A nanobody against an Actinomycetes polyketide cyclase

Our target was a polyketide cyclase from Actinomycetes: MWHYERSIDADATPAAVWARYTDVATWPEWNAGMEKMTLDGPFAGGSTGVITNAQQGPAPFTLVDVVDGVSFTTETQIDENVVVRSHCKVVAAGSGSTITHRTELDGPGSDEMGAAIGQFLSGGIDAGLDALAKVAS

The binder began as this nanobody, numbered sequentially rather than by an antibody scheme: QVQLQESGGGLVQPGGSLRLSCAASGFTFNALMMRWYRQAPGEEREFVAFIITSSGYTNYADSVKGRFTISRDNGKNTLYLQMNSLKPEDTAVYFCVAMMGLFDKSWGQGTQVTVSS

Predicted structure:
């Protein structure tokens, strides 16, 4: 399994950050390279949607492990061997928040896949966190 | 836009061997991963093997491990599947697949493999 996780402190409140997560139409504002995100149904476990990226095409996903106001995971089976999971969490820290994003590649060959594209994935997490903190403020 | 064409299918007796080829065209071949799938009549598609192009890492379905070998010719943009010790249950249409990114897949048209006495 390949993974990368980063946390930052932000001035935005947990509620403000959570509002940005649930407003899926605004995800392109803080995800560089994302053209669109859609979700069919509520922001809750079991709901499915599509993330469209400029260079990668459409990627269907499922929301799993949603804890309202706190955390969620998007999960995509990119093939029968490898799953991509993106975990997002926000918790109170003083008058603001600590925001944690983690991406993992899981399954046979995921370590080798991570060696090939891991710097692209980790760069996206770093930039996304910084941008999210700004737009939520 | 990658175009894939499989070849090398045919009729073979149990215990025999066959080598499938998948030619990639349209661009210099830069797939992240290449795969073989198969589908028997009335069945769902079944994973057979994959190769990570940058590292050469390979993996196989349990049903073919030790009998099939996936490989790639870097100079000719060609993917291979060497199939040895063939069994009637290997009968299927075999597809090659290129992953140009995590979510961007191109499929070939398939080539028929029939294993019967």
């Amino acid at each position: 399994m390949w993974h990368y996780e980063r946390s930052i402190d932000a001035d935005a409140t947990p509620a403000a950050v959570w509002a940005r997560y649930t407003d899926v139409a605004t995800w392109p504002e803080w995800n560089a390279g994302m053209e669109k995100m859609t979700l069919d149904g509520p922001f809750a476990g079991g709901s499915t949607g599509v993330i469209t990226n400029a260079q990668q095409g459409p990627a269907p996903f499922t929301l799993v492990d949603v804890v309202d106001g706190v955390s969620f995971t998007t999960e995509t089976q990119i093939d029968e061997n490898v799953v991509v999971r993106s975990h997002c969490k926000v918790v109170a820290a003083g008058s603001g928040s600590t925001i944690t994003h983690r991406t993992e590649l899981d399954g046979p060959g995921s370590d080798e896949m991570g060696a090939a594209i891991g710097q692209f994935l980790s760069g996206g997490i770093d930039a996304g966190l910084d941008a999210l903190a700004k737009v939520a403020s | 836009q990658v175009q894939l064409q499989e070849s090398g299918g045919g009729l073979v007796q149990p215990g025999g061997s066959l080598r499938l080829s998948c030619a990639a065209s349209g661009f210099t071949f830069n797939a992240l991963m290449m795969r073989w799938y198969r589908q028997a009549p009335g069945e769902e598609r079944e994973f057979v093997a994959f190769i990570i192009t940058s590292s050469g890492y390979t993996n196989y379905a349990d049903s073919v491990k030790g009998r099939f070998t996936i490989s790639r010719d870097n100079g000719k943009n060609t993917l291979y599947l060497q199939m040895n010790s063939l069994k009637p249950e290997d009968t299927a249409v075999y597809f090659c697949v290129a992953m140009m990114g995590l979510f961007d897949k191109s499929w070939g048209q398939g080539t028929q493999v029939t294993v019967s006495s």

Let's take the site in three parts. At an acidic target loop, binder R35 formed a salt bridge with D79, while framework residues Y37 and F47 lay against E80. The binder's CDR2 loop rested on target G109 and E112, where a loop met a helix. Its CDR3 loop reached a largely hydrophobic patch that included target A59, I78 and I117.

Every structure and effect here was computed by a predictive model, and none was measured. Each candidate was made from, and compared with, the best design so far, which I'll call the working design.

We begin in CDR3 with G101S, at a glycine that only grazed target Q56. Predicted affinity was far lower. The binder could not be placed with confidence, so there were no reliable contacts to explain the drop.

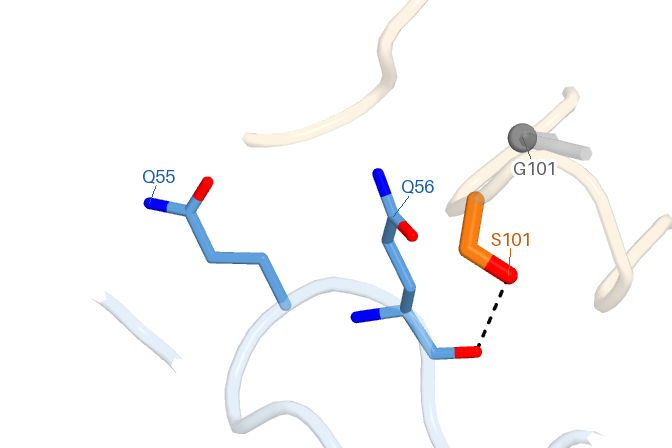
G101S is shown near target Q55 and Q56, with the old residue gray, the new one orange and the target's residues blue. These views use one predicted model apiece and draw its polar contacts as dashes; the text follows the consensus of the predictions, so the two can differ.

The next candidate, G101F, replaced the same glycine beside target Q56. This mutation was predicted to stabilize the complex, and it entered the working design. The ring lay against target Q56, I117, F120 and L121. Elsewhere, binder M33 gained contact with target M113, and binder Y57 and N59 with target P108. Phenylalanine probably filled a hydrophobic space that glycine left empty and that a small, polar serine could not fill.

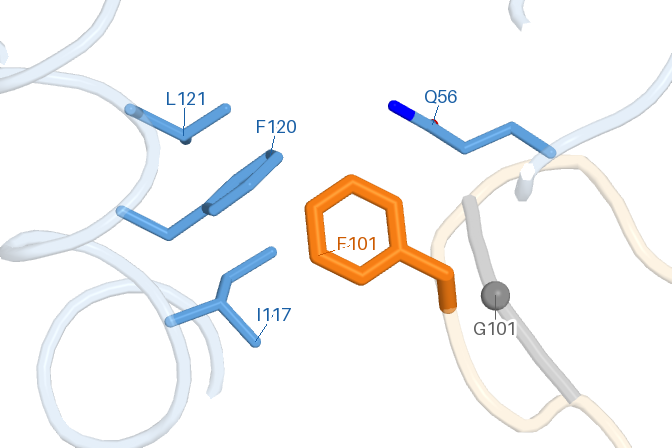
G101F is shown with target Q56, I117, F120 and L121.

In CDR2, S55N enlarged a serine that sat against target E112. The mutation was predicted to destabilize the complex severely, and serine stayed. No dependable arrangement emerged, though the larger amide may have been hard to fit beside the helix.

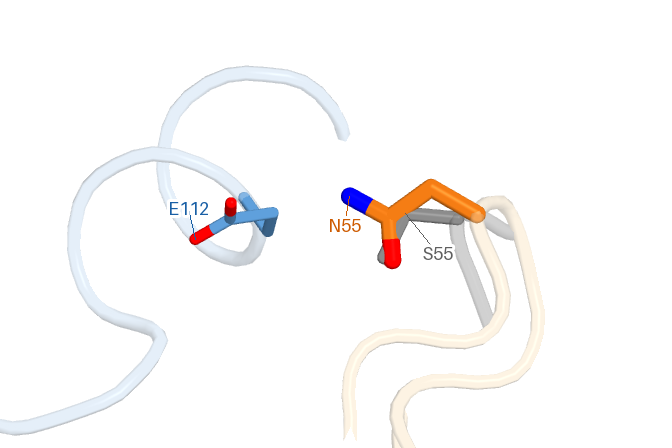
S55N is overlaid on the earlier design's pose beside target E112.

Y57N and D104T came together. The CDR2 tyrosine had covered target P108, G109 and E112, and the CDR3 aspartate had touched target Q56. Predicted affinity fell sharply, and the binder's position became uncertain. Losing the broad ring was a plausible cost, but either mutation could have been responsible.

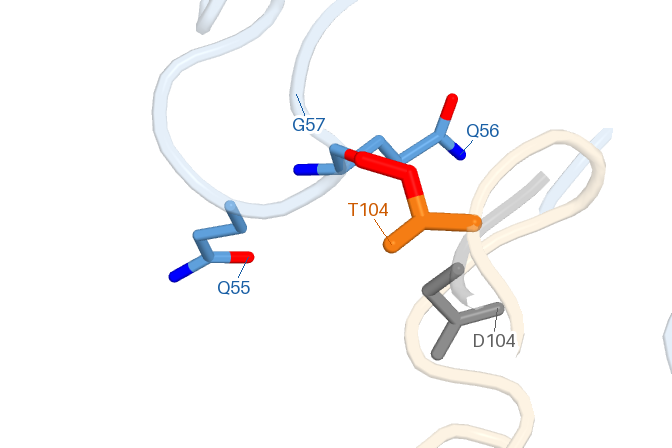
D104T is shown near target Q55, Q56 and G57.

Another candidate paired F50M with I52N in CDR2. F50 had contacted target P108, while I52 had nestled against target G109, E112 and M113. The pair was predicted to destabilize the complex greatly, leaving no trustworthy contacts. Trading a ring for a flexible chain and a hydrocarbon for an amide may have spoiled the nonpolar face of CDR2.

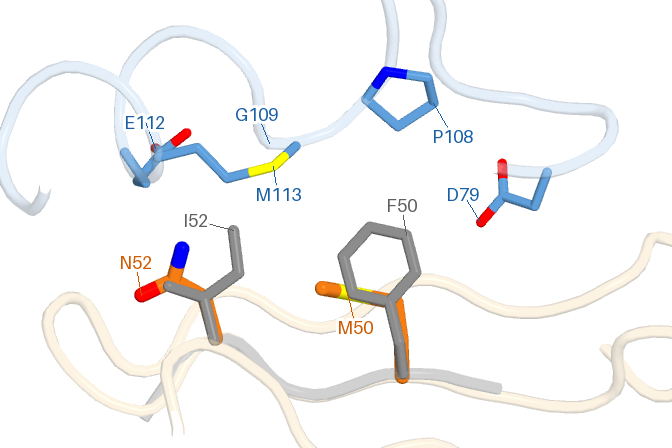
F50M and I52N are laid onto the earlier pose near target P108, G109, E112 and M113.

Back in CDR3, F103W enlarged a ring that rested on target A59, T76 and I78. Predicted affinity was much lower, so phenylalanine remained. Yet tryptophan touched the same residues, and binder Y37 even gained a hydrogen bond to target E80. The contacts did not explain this result, although the bulkier ring may have fitted less comfortably.

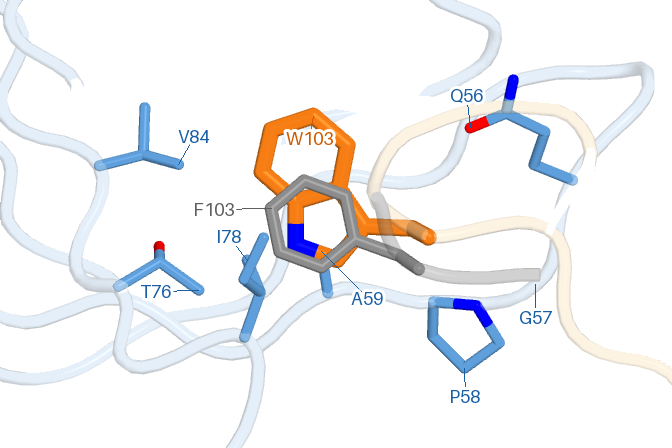
F103W is shown among target A59, T76, I78 and V84.

D104G removed the binder side chain that leaned on target Q56. This was predicted to be strongly destabilizing, and the model found no convincing placement. Glycine allows a backbone more freedom, so it may have loosened the loop carrying binder F101, L102 and F103.

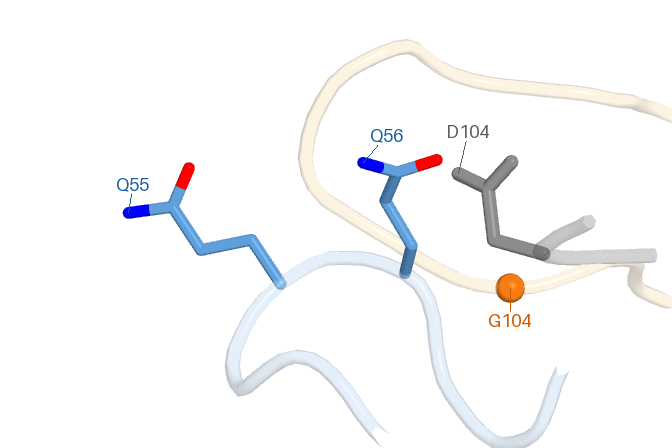
D104G is overlaid on the earlier pose near target Q55 and Q56.

With L102T, we turn to a CDR3 leucine that touched target I78 and I117. Predicted affinity dropped steeply. The new contacts could not be established, but a shorter, partly polar side chain was probably a poor partner for those isoleucines.

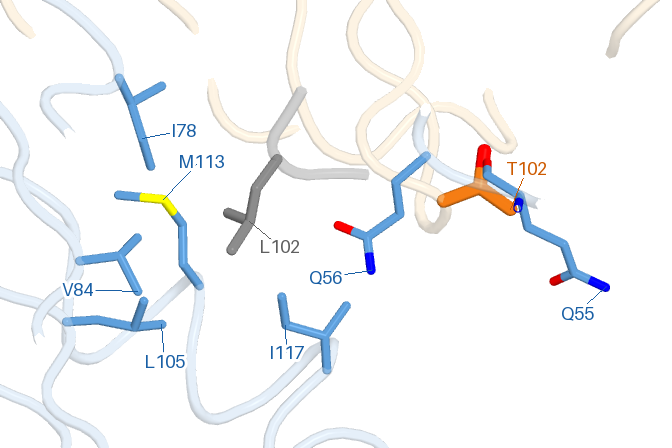
L102T is laid onto the earlier pose among target I78, V84, M113 and I117.

Y57E put a carboxylate in place of the binder ring lying over target P108, G109 and E112. The complex was predicted to be far less stable, with no well-defined binding geometry. The mutation likely gave up a flat packing surface, and its negative charge may also have repelled target E112.

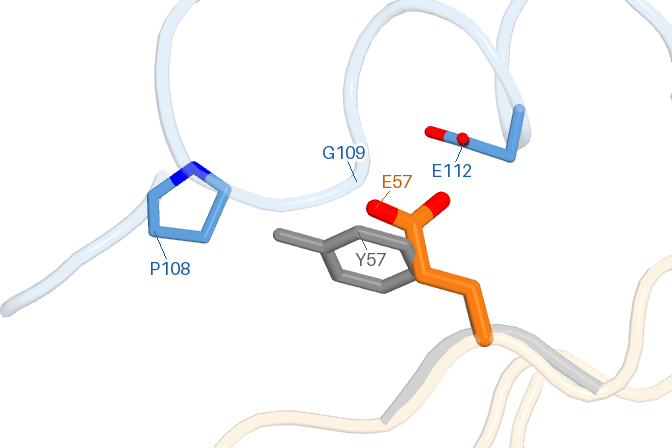
Y57E is overlaid on the earlier pose with target P108, G109 and E112.

Next, L102Y and F103L reversed the order of an aliphatic and an aromatic residue in CDR3. L102 had met target I78 and I117, and F103 had met target A59, T76 and I78. Predicted affinity was far lower, and the docking was unresolved. Both replacements kept substantial nonpolar surface, which suggested that this patch was sensitive to shape as well.

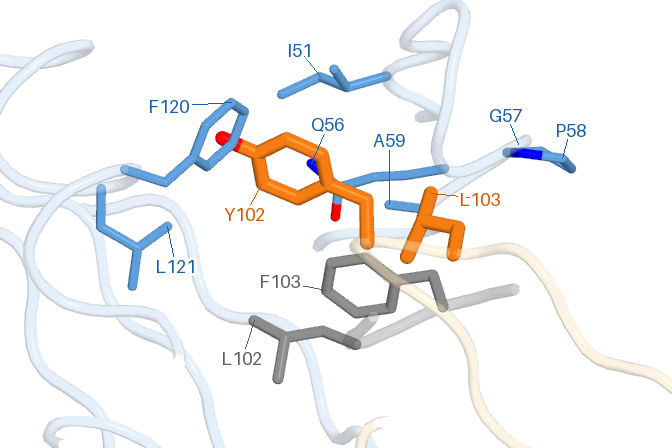
L102Y and F103L are laid onto the earlier pose near target Q56, A59, F120 and L121.

L102F was then combined with K105G. Besides the leucine on target I78 and I117, this changed a binder lysine that hydrogen bonded to the backbone of target I78. Together they were predicted to destabilize the complex heavily. Without a reliable structure, crowding by the ring and slack from the glycine both remained possible causes.

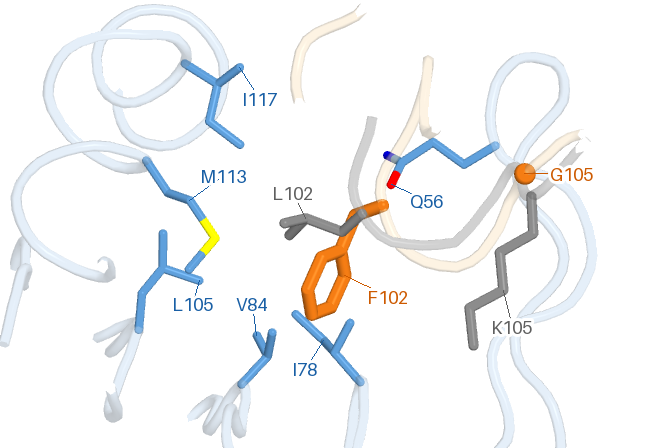
L102F and K105G are overlaid on the earlier pose near target I78, V84, M113 and I117.

F50Y and Y57P altered the CDR2 rings that shared target P108, with Y57 also reaching G109 and E112. This candidate had much lower predicted affinity, so the working design still carried G101F alone. The model settled on no clear interface. Proline may have distorted the binder's backbone as well as removing a ring, though the added hydroxyl at position 50 could also have contributed.

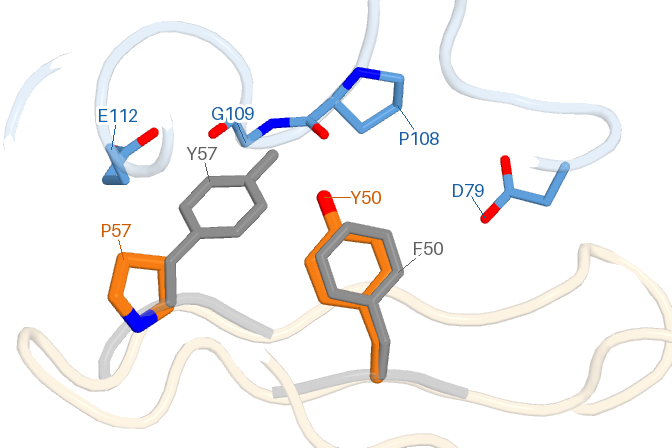
F50Y and Y57P are laid onto the earlier pose near target D79, P108, G109 and E112.

R35Y and D104H replaced two charged binder residues: the CDR1 arginine that formed the salt bridge with target D79, and the aspartate against target Q56. Predicted affinity was far higher, and both mutations joined the working design. Y35 lay against target D79 and hydrogen bonded to it, while H104 only brushed Q56. Binder Y37 gained packing and a hydrogen bond with target E80, although binder L32 lost touch with target M113, and binder L102 with target I78. Tyrosine may have suited the acidic loop by offering a rigid surface along with a hydrogen bond. Removing a negative charge at binder position 104 might also have helped against this acidic target, and neither mutation was tested alone.

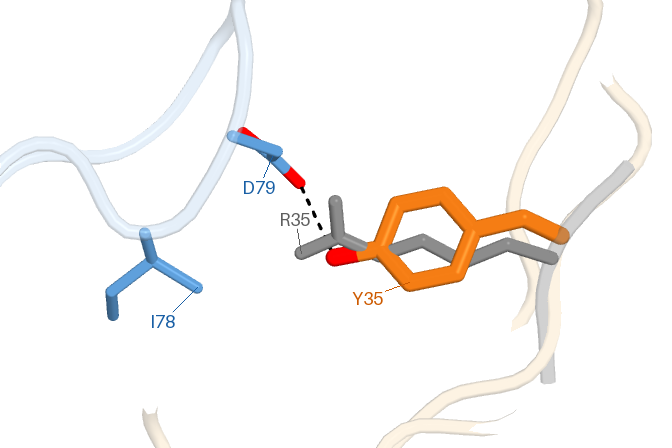
R35Y is shown beside target I78 and D79.

From there, a candidate combined F101G with K105R. The phenylalanine had contacted target Q56, I117 and F120, and the lysine had bonded to the backbone of target I78. The pair was predicted to destabilize the complex greatly and was set aside. Arginine kept the hydrogen bond, but glycine merely skimmed Q56. Binder F50 and N59 also lost target P108, and binder M99 lost target I78. Given the earlier result for G101F alone, the missing ring was the likelier cause, though arginine may have played a part.

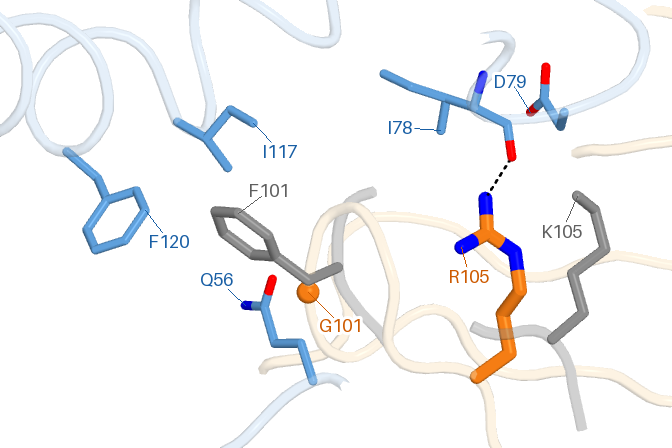
F101G and K105R are shown with target Q56, I78, D79, I117 and F120.

Y57S came with K105Y. By now, binder Y57 both covered target P108, G109 and E112 and hydrogen bonded to the G109 backbone, while K105 still held the backbone of target I78. Predicted affinity was far lower, and neither mutation was kept. No credible pose emerged, but serine was probably too short to replace the ring, and tyrosine may not have reproduced the lysine's bond.

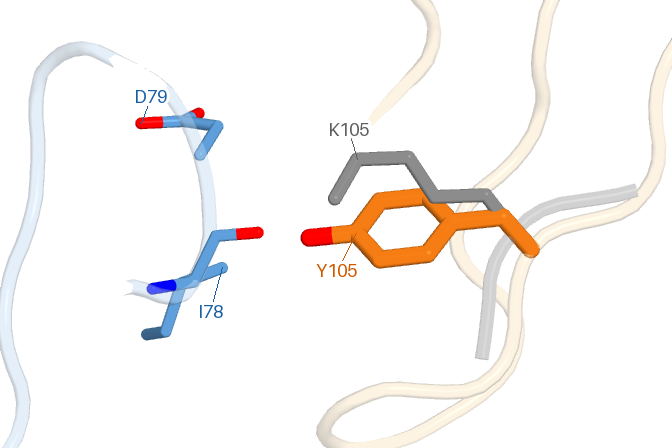
K105Y is overlaid on the earlier pose beside target I78 and D79.

The best design overall therefore carried R35Y, G101F and D104H, with far higher predicted affinity than the start and a confidently modelled interface: QVQLQESGGGLVQPGGSLRLSCAASGFTFNALMMYWYRQAPGEEREFVAFIITSSGYTNYADSVKGRFTISRDNGKNTLYLQMNSLKPEDTAVYFCVAMMFLFHKSWGQGTQVTVSS

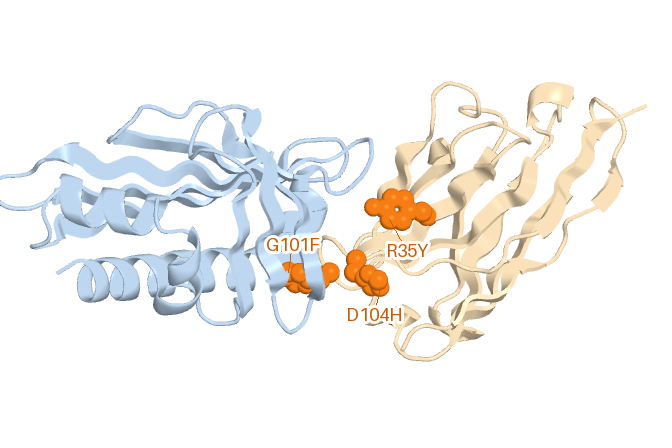
The whole final complex is shown with the target pale blue, the binder pale orange and the side chains that differ from the start as orange spheres.

So what did this target want from a binder? In CDR3, the predictions favored hydrophobic side chains of particular shapes: F101 against target Q56, I117 and F120, L102 against I117, and F103 against A59, T76 and V84. Along the target's acidic loop, they favored hydrogen bond donors, with binder Y35 on D79, Y37 on E80 and K105 on the I78 backbone, although Y35 was only assessed together with H104. In CDR2, they favored keeping aromatic F50 and Y57, nonpolar I52 and small S55 over the target stretch from P108 to M113.

The predictions argued against glycine or serine at binder position 101, threonine at 102, tryptophan at 103, glycine at 104 and asparagine at 55. Every candidate that replaced Y57 also fared much worse, though only glutamate was tried alone. Within these predictions, then, the design to aim for had closely fitted nonpolar side chains in CDR2 and CDR3, supported by hydrogen bonds to the acidic loop.